The binder, a nanobody, covers a surface of the Helicobacter pylori winged helix family transcriptional regulator made up of an exposed strand edge, a leucine-rich patch between helices, and loops reaching the C-terminus. Charged side chains border the hydrophobic patch.

Target sequence: MNVKGKKEILAPKTAQLLEYFLEHKGQIISSQALENNLWEQAIDDSTLRTYIKVLRKLLGKDCIETHKGVGYRFNPL

Starting nanobody: QVQLQESGGGLVQPGGSLRLSCAASGLTSGFYIMSWYRQAPGKERELVATTYYKDGNTQYADSVKGRFTISRDNAKNTVSLQMNSLKPEDTAVYYCNLLTKDRSSTVFYWGQGTQVTVSS

This is the structural model for those sequences.
């Protein structure tokens, strides 16, 4: 696939998740805090994991750490 | 309108070096992330190196660690990729990628690509 010169707009929720991570770079953020801050209603962890997967595909797998039973950390190094 | 222009690709022998450059124009705010991706024929595009705007943190794919160095010049909105100890496996089209805020939207922009060929 040729990506030459393309512009891709992030879906609003994906962008909100990324922006929250950027504001809290280096901090371990609980799954519950991510869910409560970004969604108006309860969601399950599988929904959050789907957005995390999208960000890892876009940014590289290593920039978001999974901390099992706790949450995630956006840490570019 | 944001535009990305890569340069510096070419043909080089194994063990050689190349320096890629990507200049961004049309930015209305700072960028969050600039990255280099590459795509070899018949393969999926893969992330090579990433640098973050505010703190200059960097990440590299395992296959290039120790050989490639990403650097940036924020005053010129330019990112470079120094590629040393090149191998035939590094042959690919290299794309600059920018994640930034464009008005109220968060947007990825892709450059045109520059060919790197490592062959004897």
């Amino acid at each position: 696939m040729n990506v030459k010169g393309k512009k891709e707009i992030l879906a609003p929720k994906t962008a909100q998740l990324l922006e929250y991570f950027l504001e809290h770079k280096g901090q371990i953020i609980s799954s519950q805090a991510l869910e409560n801050n970004l969604w108006e209603q309860a969601i399950d962890d599988s929904t959050l994991r789907t957005y995390i997967k999208v960000l890892r595909k876009l940014l590289g797998k290593d920039c978001i750490e999974t901390h099992k039973g706790v949450g995630y950390r956006f840490n570019p190094l | 309108q944001v535009q990305l222009q890569e340069s510096g690709g070419g043909l080089v022998q194994p063990g050689g070096s190349l320096r890629l450059s990507c200049a961004a124009s049309g930015l209305t705010s700072g960028f969050y992330i600039m990255s280099w991706y590459r795509q070899a024929p018949g393969k999926e595009r893969e992330l090579v190196a990433t640098t973050y705007y505010k703190d200059g943190n960097t990440q590299y794919a395992d296959s290039v660690k120790g050989r490639f160095t990403i650097s940036r010049d924020n005053a010129k909105n330019t990112v470079s990729l120094q590629m040393n100890s090149l191998k035939p496996e590094d042959t690919a089209v290299y794309y600059c990628n920018l994640l930034t805020k464009d008005r109220s939207s968060t947007v990825f922009y892709w450059g045109q690509g520059t060919q790197v060929t490592v062959s004897s």

All structures and binding effects described here are computed predictions, and none has been measured. Numbering is sequential along each chain, without an antibody scheme. Target residues are identified as such, and all others belong to the binder.

Initially, CDR3 and framework residue Trp110 pair with the backbone of the target strand, CDR1 meets the leucines, and CDR2 reaches target Lys25 and the C-terminal loop. Each mutant is made from, and compared with, the current lead, beginning with this design.

## Mutant 1

With Tyr32 to Leu in CDR1, and Thr106 to Ile and Phe108 to Met in CDR3, predicted affinity increases. Ile106 trades a hydrogen bond to target Glu19 for packing against target Leu10, Ala15, Leu18 and Glu19, plausibly a better match for this largely nonpolar spot. Met108 keeps target Leu58 but leaves Leu10 and Leu59, and both CDR3 positions retain their backbone pairing. Position 32 lets go of target Leu22, which Ile33 takes up. All three changes enter the current lead, their contributions unresolved.

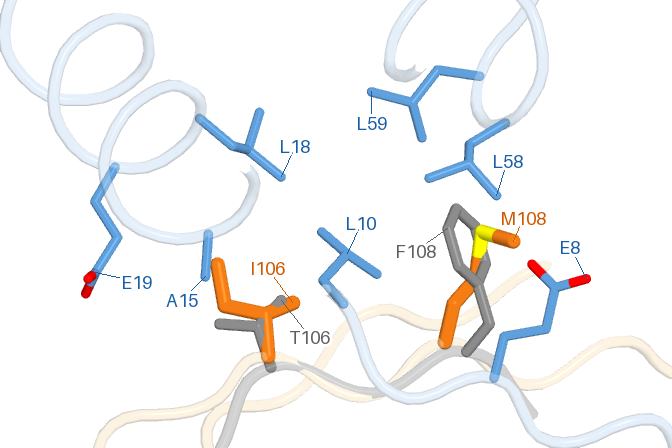
Thr106 to Ile and Phe108 to Met, with old side chains gray, new ones orange and target residues, including Leu10, Leu18 and Leu58, blue. Only one of the repeated predictions is pictured each time, with dashes for its possible hydrogen bonds; some don't hold up in repeat predictions, and the text doesn't count them.

## Mutant 2

Tyr52 to Phe in CDR2 and Lys101 to Arg in CDR3 have a positive predicted effect. The pose shifts, and the ring at 52 moves from target Leu22 and Lys25 to Leu59 and Cys63, keeping Phe74 and Pro76. Losing the hydroxyl may suit these greasy surroundings. Arg101 preserves the salt bridge to target Glu19, while Ile33 now reaches target Leu18 and Leu59. Both changes are kept.

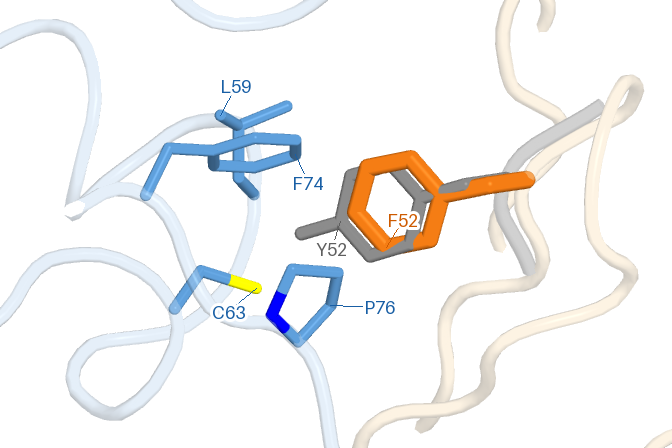
Tyr52 to Phe near target Leu59, Cys63, Phe74 and Pro76, with the old binder laid onto the new pose.

## Mutant 3

Predicted affinity decreases with Leu32 to Gly and Ile33 to Val in CDR1. Gly32 loses a marginal contact with target Leu22, and the shorter Val33 holds target Leu59 but not Leu18. Thinner hydrophobic coverage or a more flexible loop could be responsible. The current lead stands.

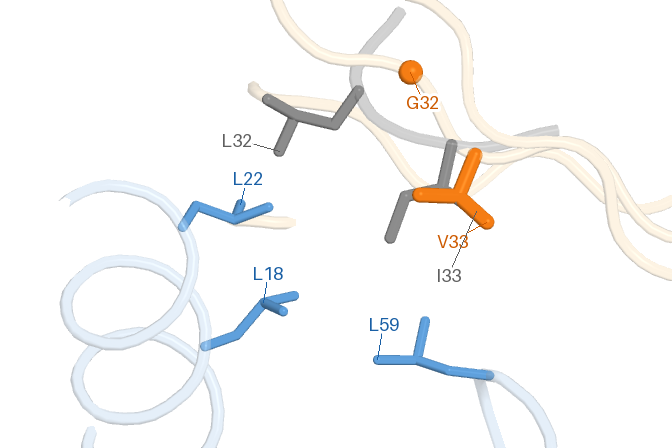
Leu32 to Gly and Ile33 to Val beside target Leu18, Leu22 and Leu59.

## Mutant 4

Combining Asp55 to Lys in CDR2 with Val107 to His and Tyr109 to Gln in CDR3 decreases predicted affinity sharply. Charge reversal removes the salt bridge to target Lys25, a likely cost. His107 also turns from target Lys7 to Ile9, while Gln109 stays against Lys7. None is retained.

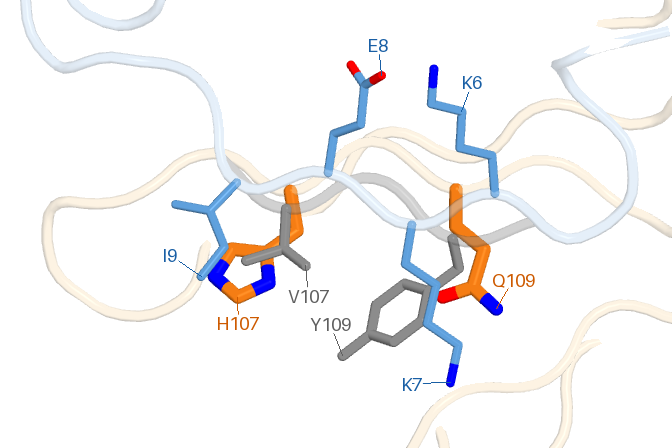
Val107 to His and Tyr109 to Gln along target Lys6 to Ile9.

## Mutant 5

The predicted effect of Asp55 to Tyr and Gln59 to Leu in CDR2, with Tyr109 to Phe in CDR3, is strongly negative. Tyr55 rests against target Lys25 but cannot balance its charge. Leu59 adds target Pro76 to its contact with Cys63, and Phe109 remains on target Lys7. Trp110 loses backbone pairing with target Lys6, so lost polar interactions may outweigh the added packing. The mutant is discarded.

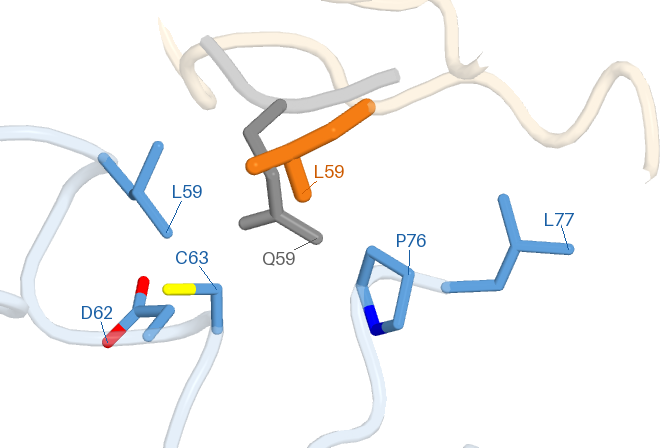
Gln59 to Leu near target Asp62, Cys63 and Pro76.

## Mutant 6

On its own, Ile106 to Tyr in CDR3 causes a large decrease in predicted affinity. Tyrosine keeps the backbone bond to target Leu10 and touches the same residues, though Asn57 loses its hydrogen bond to target Lys25. These contacts hardly explain the size of the drop; the ring may be too bulky here. Isoleucine stays.

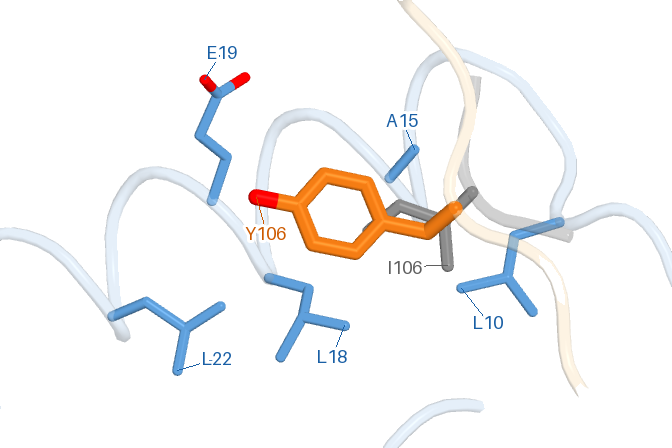
Ile106 to Tyr among target Leu10, Ala15, Leu18 and Glu19.

## Mutant 7

Ser35 to Arg in CDR1 and Asn57 to Ser in CDR2 give a negative predicted effect. Arg35, like serine, only grazes the target leucines and finds no charged partner. Ser57 gives up the hydrogen bond to target Lys25 and packing on Pro76 and Leu77. Ile33 and Phe52 also leave target Leu59, suggesting a loosened hydrophobic center. Neither change is kept.

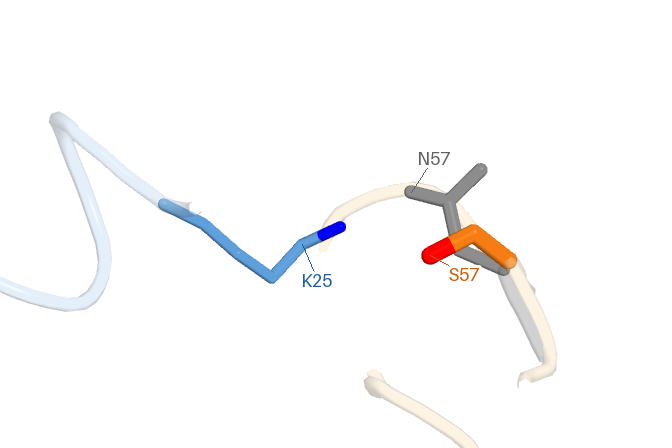
Asn57 to Ser near target Lys25, with the old binder laid onto the new pose.

## Mutant 8

With Ser35 to Tyr in CDR1 and Gln59 to Phe in CDR2, predicted affinity decreases. Tyr35 gains a hydrogen bond to the backbone of target Leu58, and Phe59 moves from target Cys63 to Pro76 and Leu77. However, Ile33 loses target Leu18 and Phe52 loses target Leu59, perhaps because the new rings displace their neighbors. The current lead is unchanged.

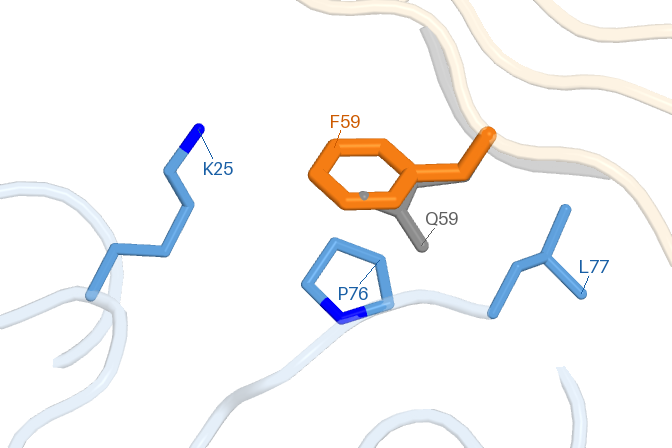
Gln59 to Phe near target Pro76 and Leu77, with the old binder laid onto the new pose.

## Mutant 9

The single CDR2 change Asn57 to Ala increases predicted affinity. Alanine forfeits the hydrogen bond to target Lys25 but still packs against Pro76 and Leu77, and Thr50 gains a bond to the backbone of target Leu59. A small nonpolar group may fit this loop more snugly, and an exposed hydrogen bond competing with water can be worth little. This becomes the current lead.

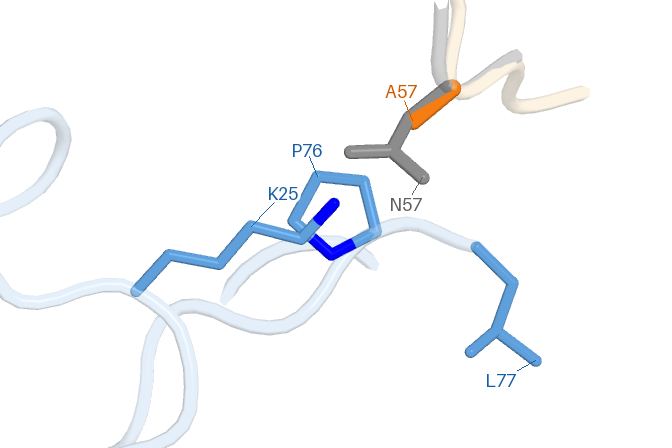
Asn57 to Ala beside target Lys25, Pro76 and Leu77.

## Mutant 10

The predicted effect is positive for Phe31 to Leu in CDR1 with Leu99 to Ile and Ser105 to Gln in CDR3. Position 31 has no lasting target contact before or after, and 99 remains marginal near target Leu18. The longer Gln105 packs on target Ile9, which serine only brushed, and Met108 regains target Leu10. Closer packing along the strand may explain the gain. All three carry forward.

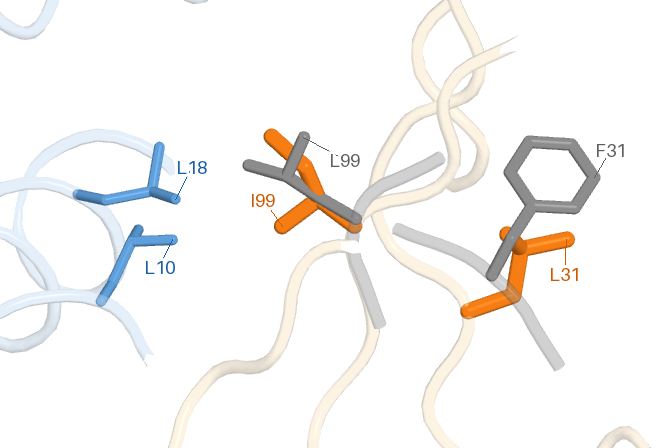
Leu99 to Ile and Phe31 to Leu, shown with target Leu10 and Leu18.

## Mutant 11

Thr58 to Ile in CDR2 decreases predicted affinity. Both side chains only skim the target's C-terminus, but Ala57 loses target Leu77, while Gln59 and framework Lys65 lose target Asp62. The cost appears indirect, perhaps through loop positioning, and threonine is retained.

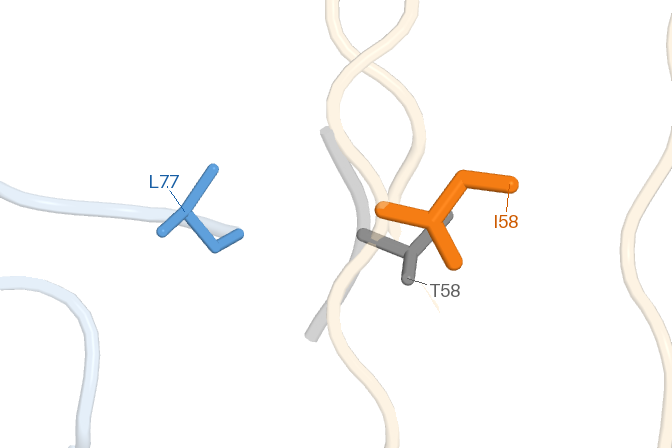
Thr58 to Ile near target Leu77.

## Mutant 12

For Ile33 to Leu in CDR1 with Tyr109 to Phe in CDR3, the predicted effect is negative. Leu33 keeps target Leu59 but misses Leu18, suggesting that branching matters as well as size. Phe109 still meets target Lys7, although its missing hydroxyl could also contribute, and Ala57 loses target Leu77. Both changes are dropped.

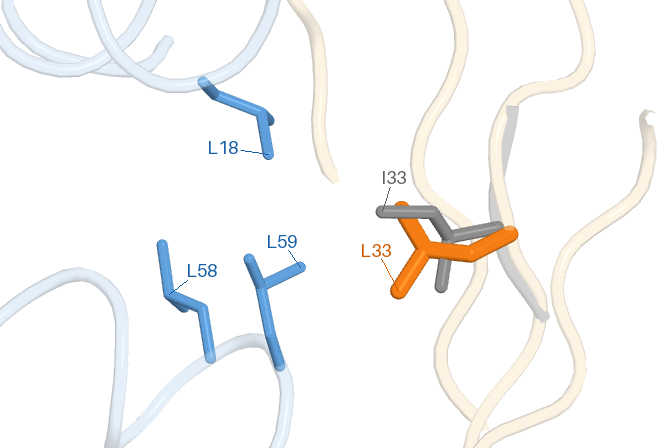
Ile33 to Leu among target Leu18, Leu58 and Leu59.

## Mutant 13

Predicted affinity decreases steeply with Asp55 to Tyr in CDR2 and Val107 to Asp in CDR3. Tyr55 replaces the salt bridge to target Lys25 with packing on Leu22, Lys25 and Phe74 and a bond to the Leu22 backbone. Asp107 gains a salt bridge to target Lys7, but Ile106 loses backbone pairing with target Leu10, possibly because aspartate favors strands less than valine does. The current lead remains.

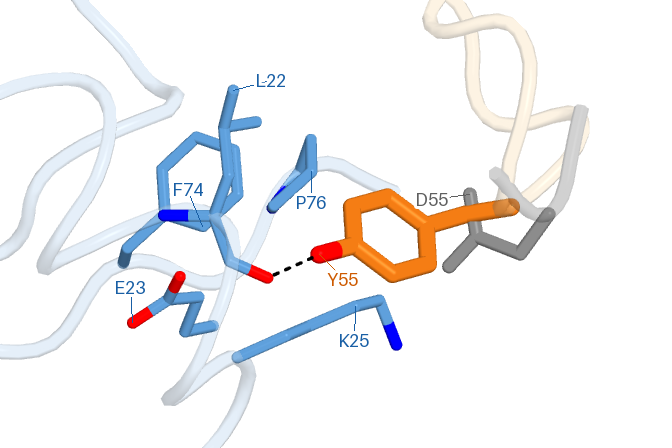
Asp55 to Tyr near target Leu22, Lys25 and Phe74.

## Mutant 14

Ala57 to Glu in CDR2 and Val107 to Arg in CDR3 have a large negative predicted effect. Glu57 bridges to target Lys25 but abandons Pro76 and Leu77. Arg107 packs on target Ile9 while bringing a like charge near Lys7, which is probably repulsive. In the shifted pose, Ile33 loses target Leu18 and Phe52 loses target Leu59. Neither change is adopted.

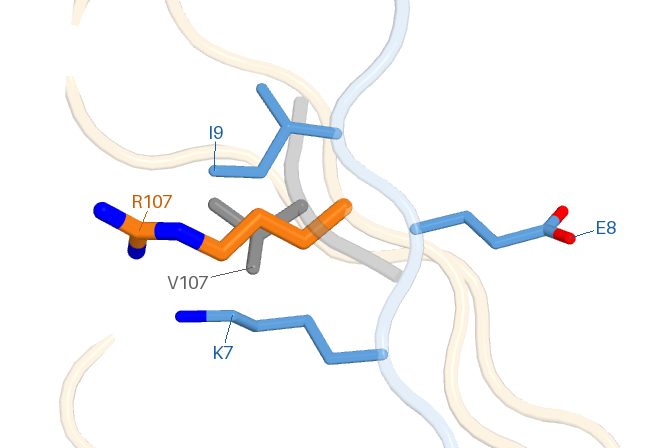
Val107 to Arg beside target Lys7, Glu8 and Ile9.

## Mutant 15

With Ile33 to Met in CDR1 and Tyr109 to Pro in CDR3, predicted affinity is essentially unchanged. The pose moves, and Met33 keeps target Leu59 while exchanging Leu18 for Phe74 and Pro76. Pro109 has only a faint contact with target Lys7, where tyrosine packed. Gains and losses may cancel, and the current lead is kept.

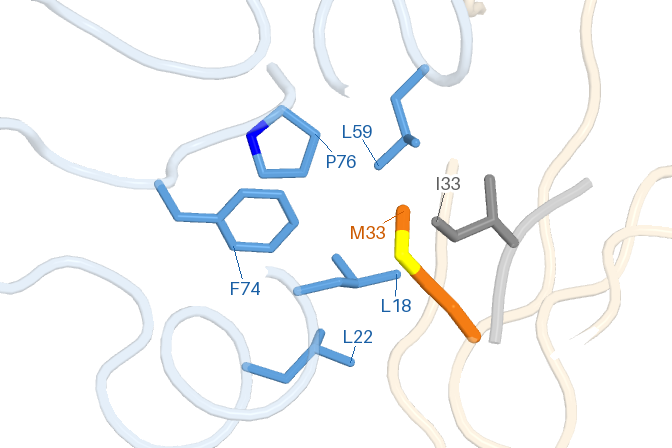
Ile33 to Met among target Leu18, Leu59, Phe74 and Pro76.

## Mutant 16

Gln59 to Tyr in CDR2, with Val107 to His and Tyr109 to Glu in CDR3, decreases predicted affinity. Tyr59 keeps target Cys63 but exchanges Asp62 and Pro76 for Gly60, and Ala57 loses target Leu77. His107 adds a hydrogen bond to target Lys7 and packing on Ile9, while Glu109 touches Lys7 without a salt bridge. The CDR2 losses may dominate, and the mutant is set aside.

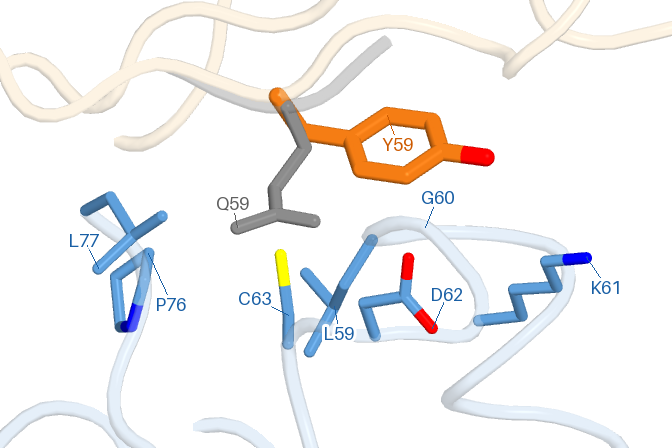
Gln59 to Tyr near target Gly60, Asp62, Cys63 and Pro76.

## What the target favors

Mutant 10 is the best design overall, with a confidently modelled interface and much higher predicted affinity than the start.

Final nanobody: QVQLQESGGGLVQPGGSLRLSCAASGLTSGLLIMSWYRQAPGKERELVATTFYKDGATQYADSVKGRFTISRDNAKNTVSLQMNSLKPEDTAVYYCNLITRDRSQIVMYWGQGTQVTVSS

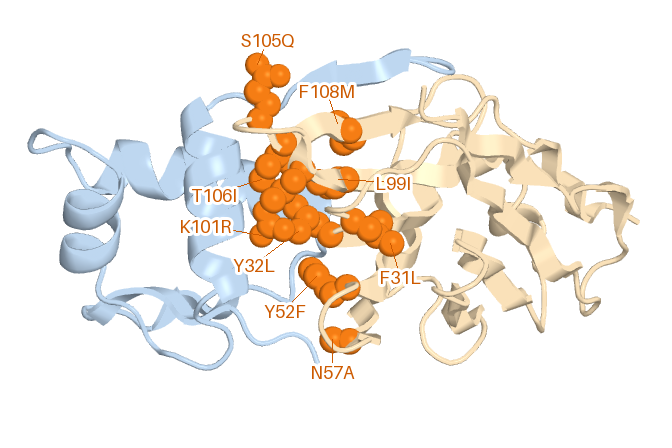
The final complex, with the target pale blue, the binder pale orange and side chains differing from the start as orange spheres.

The predictions favor backbone pairing from Ile106, Met108, Trp110 and Gly111 to the target strand, with Val107 facing target Lys7. Around it, they favor well-fitted hydrophobic groups: isoleucine over tyrosine at 106, Ile33 spanning target Leu18 and Leu59, Phe52 against target Leu59 and Phe74, and a small Ala57 against target Pro76 and Leu77. At the rim, they favor an acid at 55 for target Lys25 and a base at 101 for target Glu19.

They argue against bulk at 35, hydrophobic or aromatic replacements for Thr58 and Gln59, charge at 57 or 107, and removal of Asp55. Only the preferences at 57, 58 and 106 have support from single changes; the others rest on combined changes or modelled contacts. Overall, new polar bonds do not appear to repay disturbed packing or lost strand pairing.